# Refining a minibinder against a Rap1a/Tai family immunity protein

The target is a Rap1a/Tai family immunity protein from Desulfobulbus sp.

Target sequence: MKFFIVALSLLMASMAHAAENREFHVKNAEGLVEICGVSKEDPQYEKAKAFCHGYLVGAYQYYNATVEEKDRFICSSNQNISLSEVTNSFVAWAKRHPEYMKDQAADTLFRYLGEKYPCGSGK

Starting binder: MISRAELIDRVMVRLVLKHAKNAEDAIAIGVVLQLVASELKDDPNITEEELFEITEKKVKERLKNQ

Computed backbone of the complex, before any changes:
């Protein structure tokens, strides 16, 4: 009984410690997908969600500011799509594409955005 | 009166234009801003300038250490 209680406490501490020590330095797409896919039950859920949304917005705003219209390949058309919807869809898509997980996170994110929100032939 | 989401977007654009030299900088700015906004979720009356100033201070520290 007491040994089981101690073992359970160590397991709980280990889970909480792993969540608090989760790397918010994104090395590749796998790292970003892990952060964006964190469960709502994780004690770091709100921080991980904020990181994920910030990553998406930061990368996209730089693309918006620097890519000339003729070179654009992402056309969102402003369909009132929430950051949570985009990031959840990105995580689901990424899990079906293990071949991209070692690629740079931003490159993989833009590959998803270009596939999901393609520019049509008519502007 | 603007929504909180629009307020955050205005701050984001201003910070990127002022401080981002590359995509990595813009990503860092986005992350810092969303973390600050999450920490201040209980302050419904924060102004655009207050959010900008708090975030800019943290952004300068983050970008200095890159």
């Amino acid at each position: 009984m007491k040994f089981f209680i101690v073992a359970l406490s160590l397991l709980m501490a280990s889970m909480a410690h792993a969540a608090e020590n989760r790397e918010f330095h994104v090395k590749n797409a796998e790292g970003l997908v892990e952060i964006c896919g964190v469960s709502k039950e994780d004690p770091q859920y709100e921080k991980a969600k904020a990181f994920c949304h910030g990553y998406l917005v930061g990368a996209y705003q730089y693309y918006n500011a620097t890519v000339e219209e003729k070179d654009r390949f992402i056309c969102s058309s402003n369909q009132n799509i929430s950051l949570s919807e985009v990031t959840n869809s990105f995580v689901a898509w990424a899990k079906r594409h293990p071949e991209y997980m070692k690629d740079q996170a931003a490159d993989t994110l833009f590959r998803y955005l270009g596939e999901k929100y393609p520019c049509g032939s008519g502007k | 009166m603007i929504s909180r989401a629009e307020l955050i977007d205005r701050v984001m654009v201003r910070l990127v234009l002022k401080h981002a030299k590359n995509a990595e900088d813009a990503i860092a700015i986005g992350v810092v801003l969303q973390l600050v906004a999450s920490e201040l979720k209980d302050d419904p009356n924060i102004t655009e300038e207050e959010l900008f100033e708090i975030t800019e201070k943290k952004v300068k520290e983050r970008l200095k250490n890159q």

All structures and binding outcomes here are computer predictions, not laboratory measurements.

## 1. N22Q

The starting binder is the reference until a design improves on it. Its N22 lies in a loop and grazes the target's Y62. What happens when N22Q lengthens this side chain by one carbon?

Result: The replacement is expected to reduce affinity, and the binder can no longer be placed reliably on the target. Asparagine just ahead of a helix often caps it by hydrogen bonding to the backbone. N22 may do this for the binder's second helix, a job glutamine does poorly.

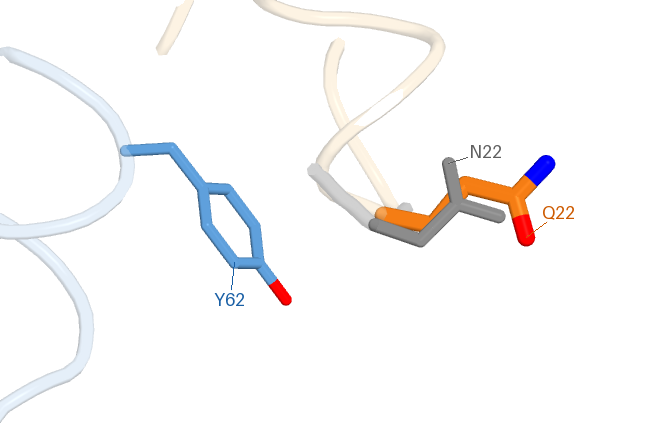
N22Q near the target's Y62, with the old side chain in gray, the new one in orange and target residues in blue. Only one of the repeated predictions is pictured each time, with dashes for its possible hydrogen bonds; a bond that most other predictions lack is treated as absent in the text.

## 2. K21F

The binder's K21, in the same loop, also makes only marginal contact with the target's Y62. How does an aromatic ring fare here, in K21F?

Result: Predicted affinity is essentially unchanged, and the reference stays. F21 only brushes Y62, probably lying too far out for the two rings to stack.

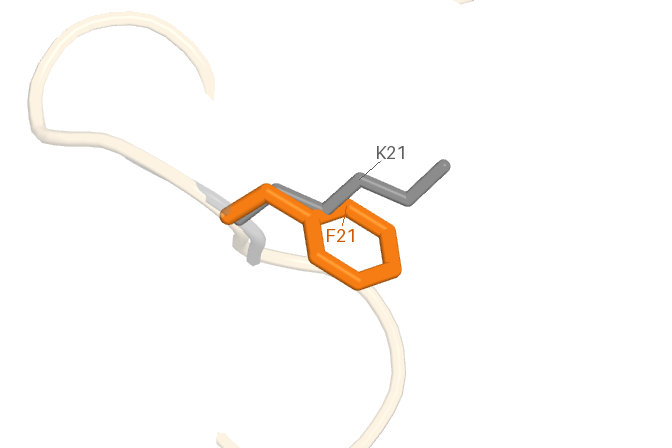
K21F, with no target residue near enough to be drawn.

## 3. V31M

V31, on the binder's second helix, rests against the target's F51 and Y55. What follows from V31M, which makes this hydrophobic side chain longer and more flexible?

Result: A large reduction in affinity is expected. No dependable pose emerges, so the cause is uncertain. Methionine may fit these two rings less well than the compact valine does.

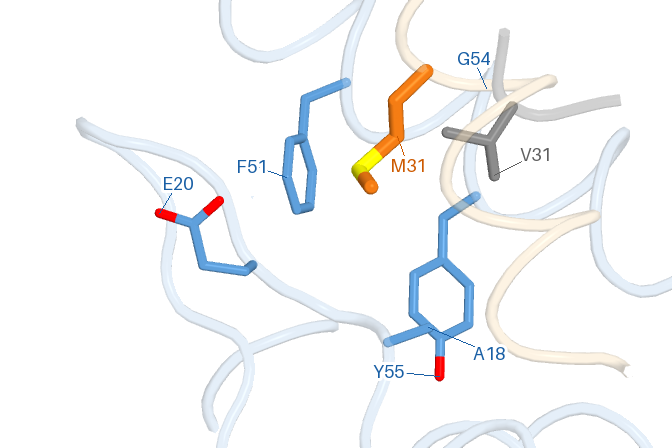
V31M with the target's F51, G54 and Y55, as well as A18 and E20.

## 4. S38K

Farther along that helix, the binder's S38 lightly touches the target's E46 and A50. What does a long, positively charged side chain do here, in S38K?

Result: This design is expected to reduce affinity sharply, and its position on the target becomes uncertain. Lysine could in principle pair with E46, but the target's K47 is next door. Repulsion, or the cost of shielding a charge from water beside A50, may dominate.

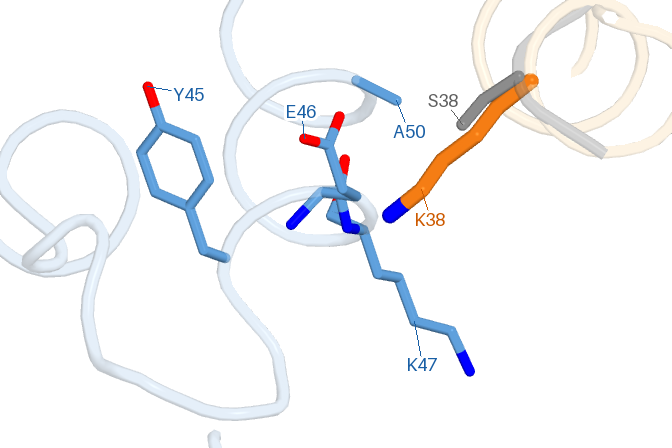
S38K overlaid on the reference pose, near the target's Y45, E46, K47 and A50.

## 5. I27V

The binder's I27, on the second helix, sits against the target's Y55 and A59. What is the effect of I27V, which removes one methyl group?

Result: Affinity is expected to fall steeply, and no trustworthy pose is found. Isoleucine probably fills this hydrophobic spot closely, so that even a small trim leaves a gap.

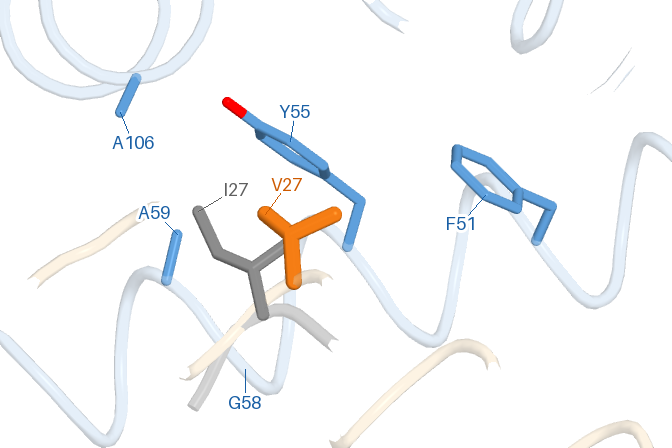
I27V among the target's F51, Y55, G58, A59 and A106.

## 6. S38R

The binder's S38 has only slight contact with the target's E46 and A50. How does S38R, with arginine's broad, charged tip, compare?

Result: The replacement is expected to reduce affinity greatly and leaves the binding pose unresolved. Lysine and arginine now agree, suggesting that a long positive side chain is poorly suited beside the target's K47.

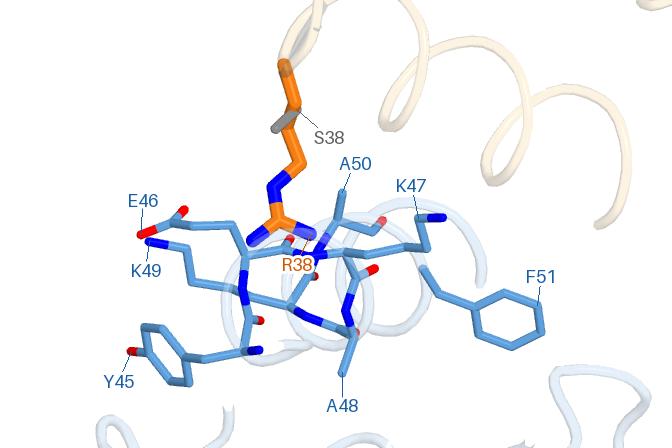
S38R overlaid on the reference pose, alongside target residues including E46, K47 and A50.

## 7. N22L

The binder's N22 skims the target's Y62. What happens when N22L substitutes a hydrophobic side chain of similar size?

Result: Much lower affinity is expected, with no reliable placement of the binder. Leucine's side chain cannot form hydrogen bonds, so this fits the idea that N22 supports the turn into the second helix.

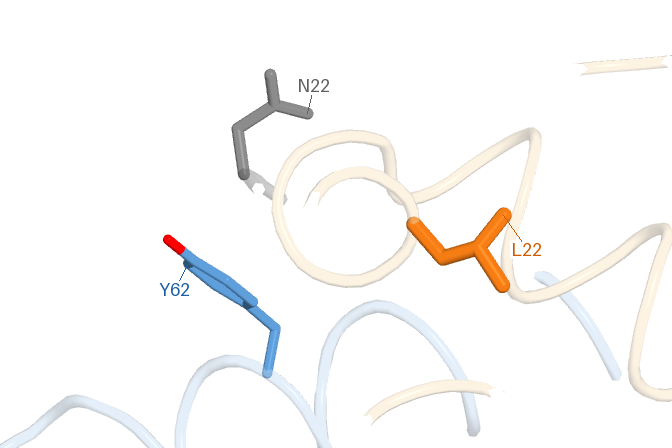
N22L overlaid on the reference pose, beside the target's Y62.

## 8. D9A

D9, on the binder's first helix, forms a hydrogen bond with the target's Q61. How does the design respond when D9A shortens it to a methyl group?

Result: D9A is expected to reduce affinity. A9 has no lasting contact with the target, and losing the hydrogen bond is the likeliest reason for the decline.

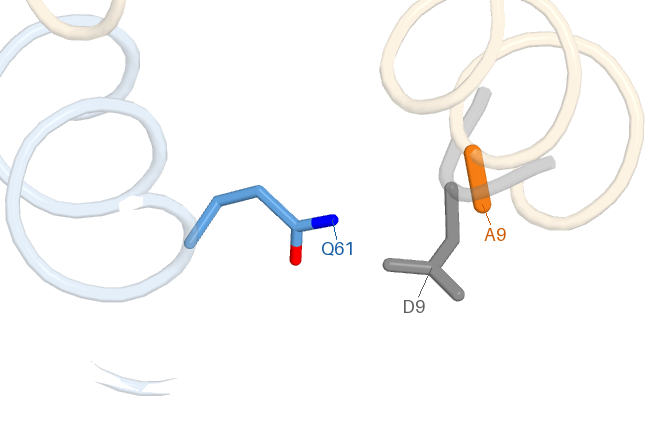
D9A beside the target's Q61.

## 9. I46K

The binder's I46 lies in a loop and makes no consistent contact with the target. What comes of placing a charge there with I46K?

Result: Affinity is expected to drop. K46 also stays clear of the target, so the contacts offer no explanation. The isoleucine may help hold the binder's own fold together.

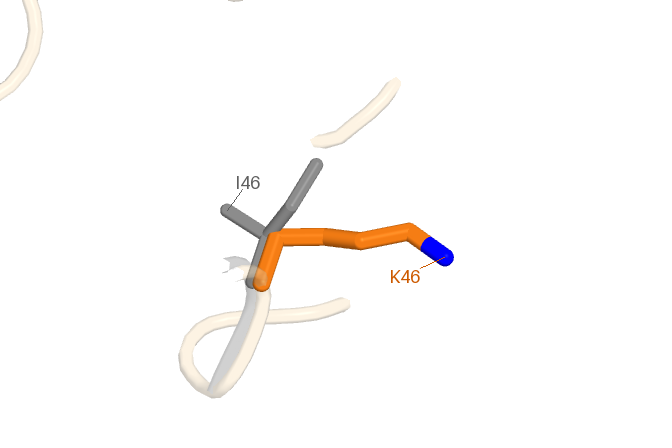
I46K, with the old binder overlaid on the new pose and no target residue close enough to be drawn.

## 10. N22Y

The binder's N22 sits at the fringe of the target's Y62. What does N22Y do by offering a second tyrosine ring?

Result: This replacement is expected to reduce affinity, and the pose is again uncertain. Polar, aliphatic and aromatic replacements all fall short, which points to something particular to asparagine, plausibly helix capping.

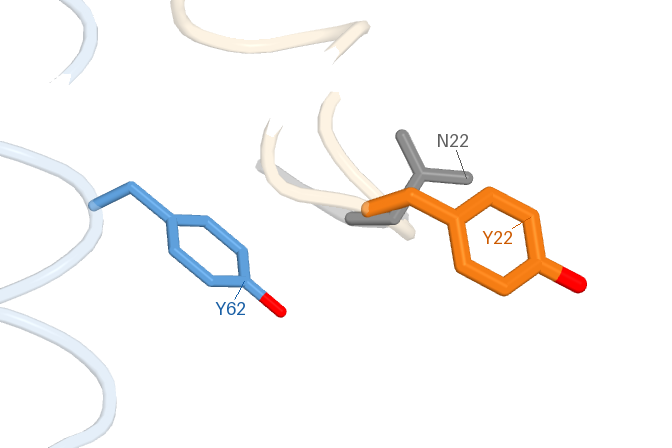
N22Y next to the target's Y62.

## 11. I27M

The binder's I27 nestles against the target's Y55 and A59. How does I27M, similar in volume but unbranched, perform?

Result: A severe reduction in affinity is expected, and the binder has no well-defined pose. Together with valine, this suggests that hydrophobicity is not enough and that the site needs both isoleucine's size and its shape.

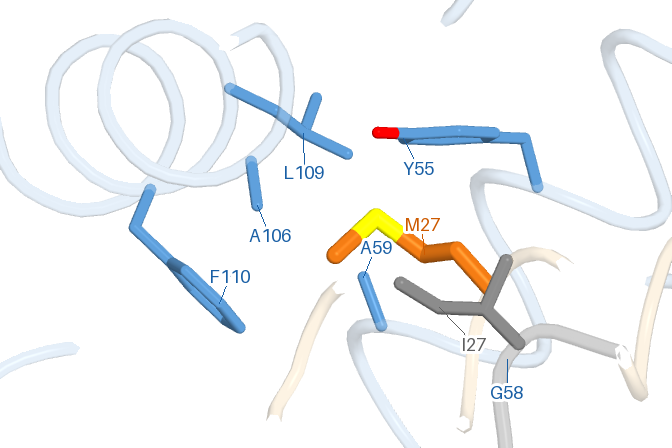
I27M among the target's Y55, G58, A59, A106, L109 and F110.

## 12. L17K

L17, on the binder's first helix, has no persistent contact with the target. What happens when L17K exchanges it for a charged residue?

Result: L17K is expected to enhance affinity greatly, and this design becomes the reference. K17 does not engage the target either, so contacts do not account for the gain. Lysine may suit a water-exposed position better than leucine, favoring the fold that presents the binding surface.

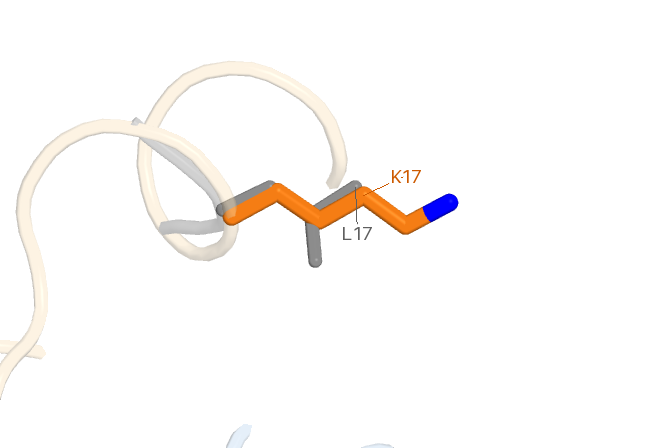
L17K, with no target residue within drawing range.

## 13. S38L

In the reference, which now carries K17, the binder's S38 just reaches the target's E46 and A50. What is the effect of S38L, a larger, uncharged side chain?

Result: Enhanced affinity is expected, and L38 joins K17 in the reference. Leucine lies against the target's E46, K47 and A50, while the binder's L35 loses its contact with A50. L38 probably covers A50 and the carbon stems of the two charged residues without adding a charge, unlike the lysine and arginine tried before K17 was present. Leucine also favors a helix more than serine does.

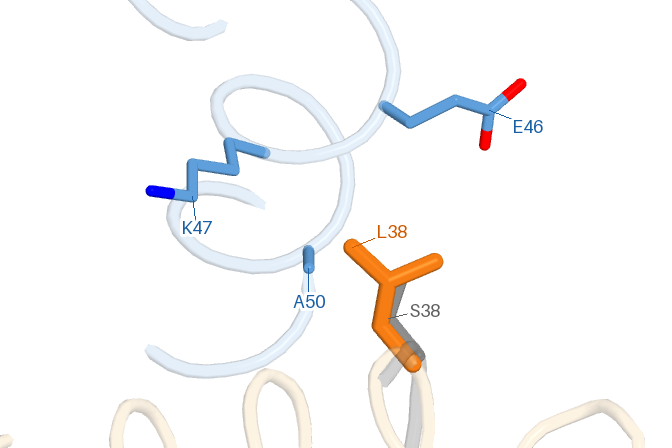
S38L with the target's E46, K47 and A50.

## 14. V31Y

In the current reference, the binder's V31 contacts the target's F51, G54 and Y55. How does the large aromatic side chain of V31Y fare?

Result: Affinity is expected to stay about the same, so V31 is kept. Y31 meets the target's F24, A50 and F51, giving up G54 and Y55. Elsewhere, the binder's D9 regains its hydrogen bond to Q61, A26 reaches G58 and L35 recovers A50, while Q34 loses G54 and L38 loses A50.

These gains and losses appear to cancel. Bulk alone is therefore unlikely to explain the methionine result, although that replacement was made in the starting binder.

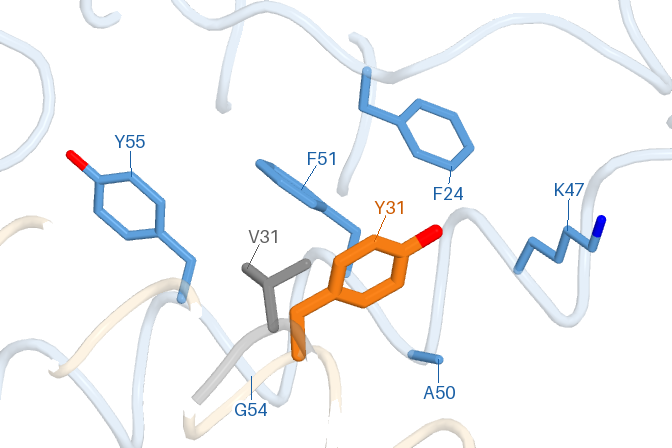
V31Y among the target's F24, K47, A50, F51, G54 and Y55.

## 15. Q34T

Q34, on the binder's second helix, lies across the target's A50, H53 and G54. What changes with Q34T, a shorter polar side chain?

Result: No appreciable change in affinity is expected, and the reference stands. T34 forms a hydrogen bond to the backbone of the target's A50 and still touches A50 and G54, but no longer reaches H53. The binder's L35 picks up contact with the target's K47. The additions may simply offset the shorter reach.

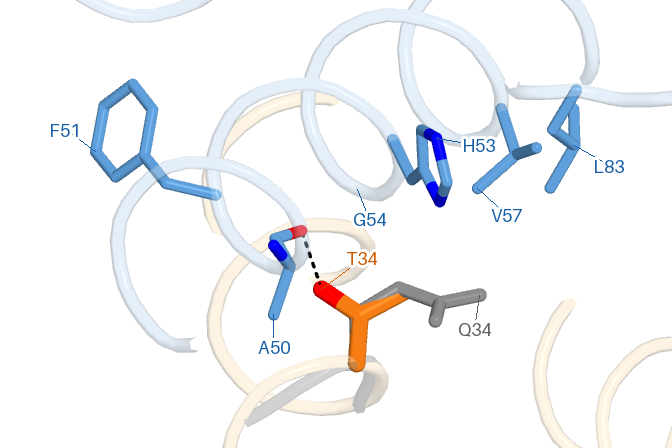
Q34T with the target's A50, F51, H53, G54, V57 and L83.

## 16. Q34Y

The binder's Q34 still contacts the target's A50, H53 and G54. What happens when Q34Y puts an aromatic ring in its place?

Result: The replacement is expected to enhance affinity and is carried forward. Y34 keeps all three contacts and extends to the target's V57 and L83, although the binder's V31 loses touch with G54. Because G54 has no side chain, it probably leaves room for a flat ring to reach hydrophobic surface that glutamine and threonine miss.

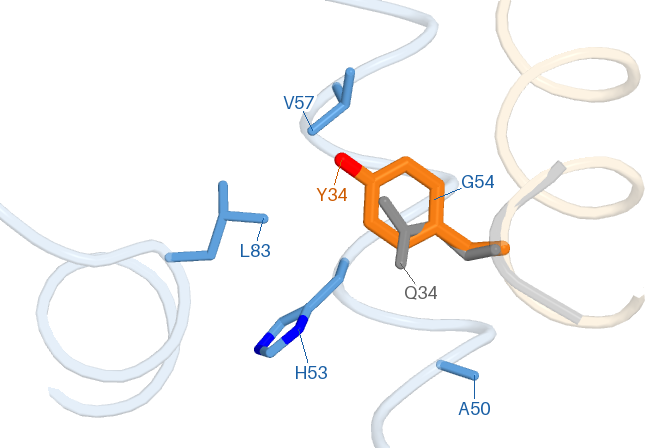
Q34Y with the target's A50, H53, G54, V57 and L83.

## The final design

The best design overall carries L17K/Q34Y/S38L. It is expected to enhance affinity greatly over the starting binder, and its interface is predicted with confidence.

Final binder: MISRAELIDRVMVRLVKKHAKNAEDAIAIGVVLYLVALELKDDPNITEEELFEITEKKVKERLKNQ

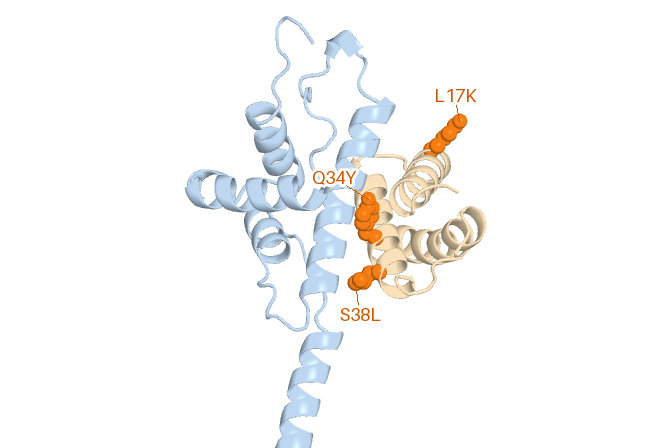
The final complex, with the target in pale blue, the binder in pale orange and the side chains of L17K/Q34Y/S38L as orange spheres.

## What does this target want from a binder?

The predictions favor a largely hydrophobic helix laid along the target's helical surface from E46 to Y62. On the binder's second helix, they favor isoleucine at 27 against the target's Y55 and A59, tyrosine at 34 reaching across G54 to V57 and L83, and leucine at 38 over E46, K47 and A50. Valine at 31 suits the target's F51 and Y55, with tyrosine a comparable alternative.

Several binder residues that were never varied complete the interface. M12 meets the target's V57, G58 and Q61, V16 meets Q61, and L35 meets K47. The binder's A20, A23 and A26 gather around the target's Y62.

At the margins and away from the interface, the predictions favor the binder's K17, N22 and I46, perhaps for the sake of its fold. They also prefer aspartate to alanine at 9, although its hydrogen bond to the target's Q61 is not a steady feature of the final design.

The binder replacements they disfavor most are lysine or arginine at 38, valine or methionine at 27, methionine at 31 and leucine at 22.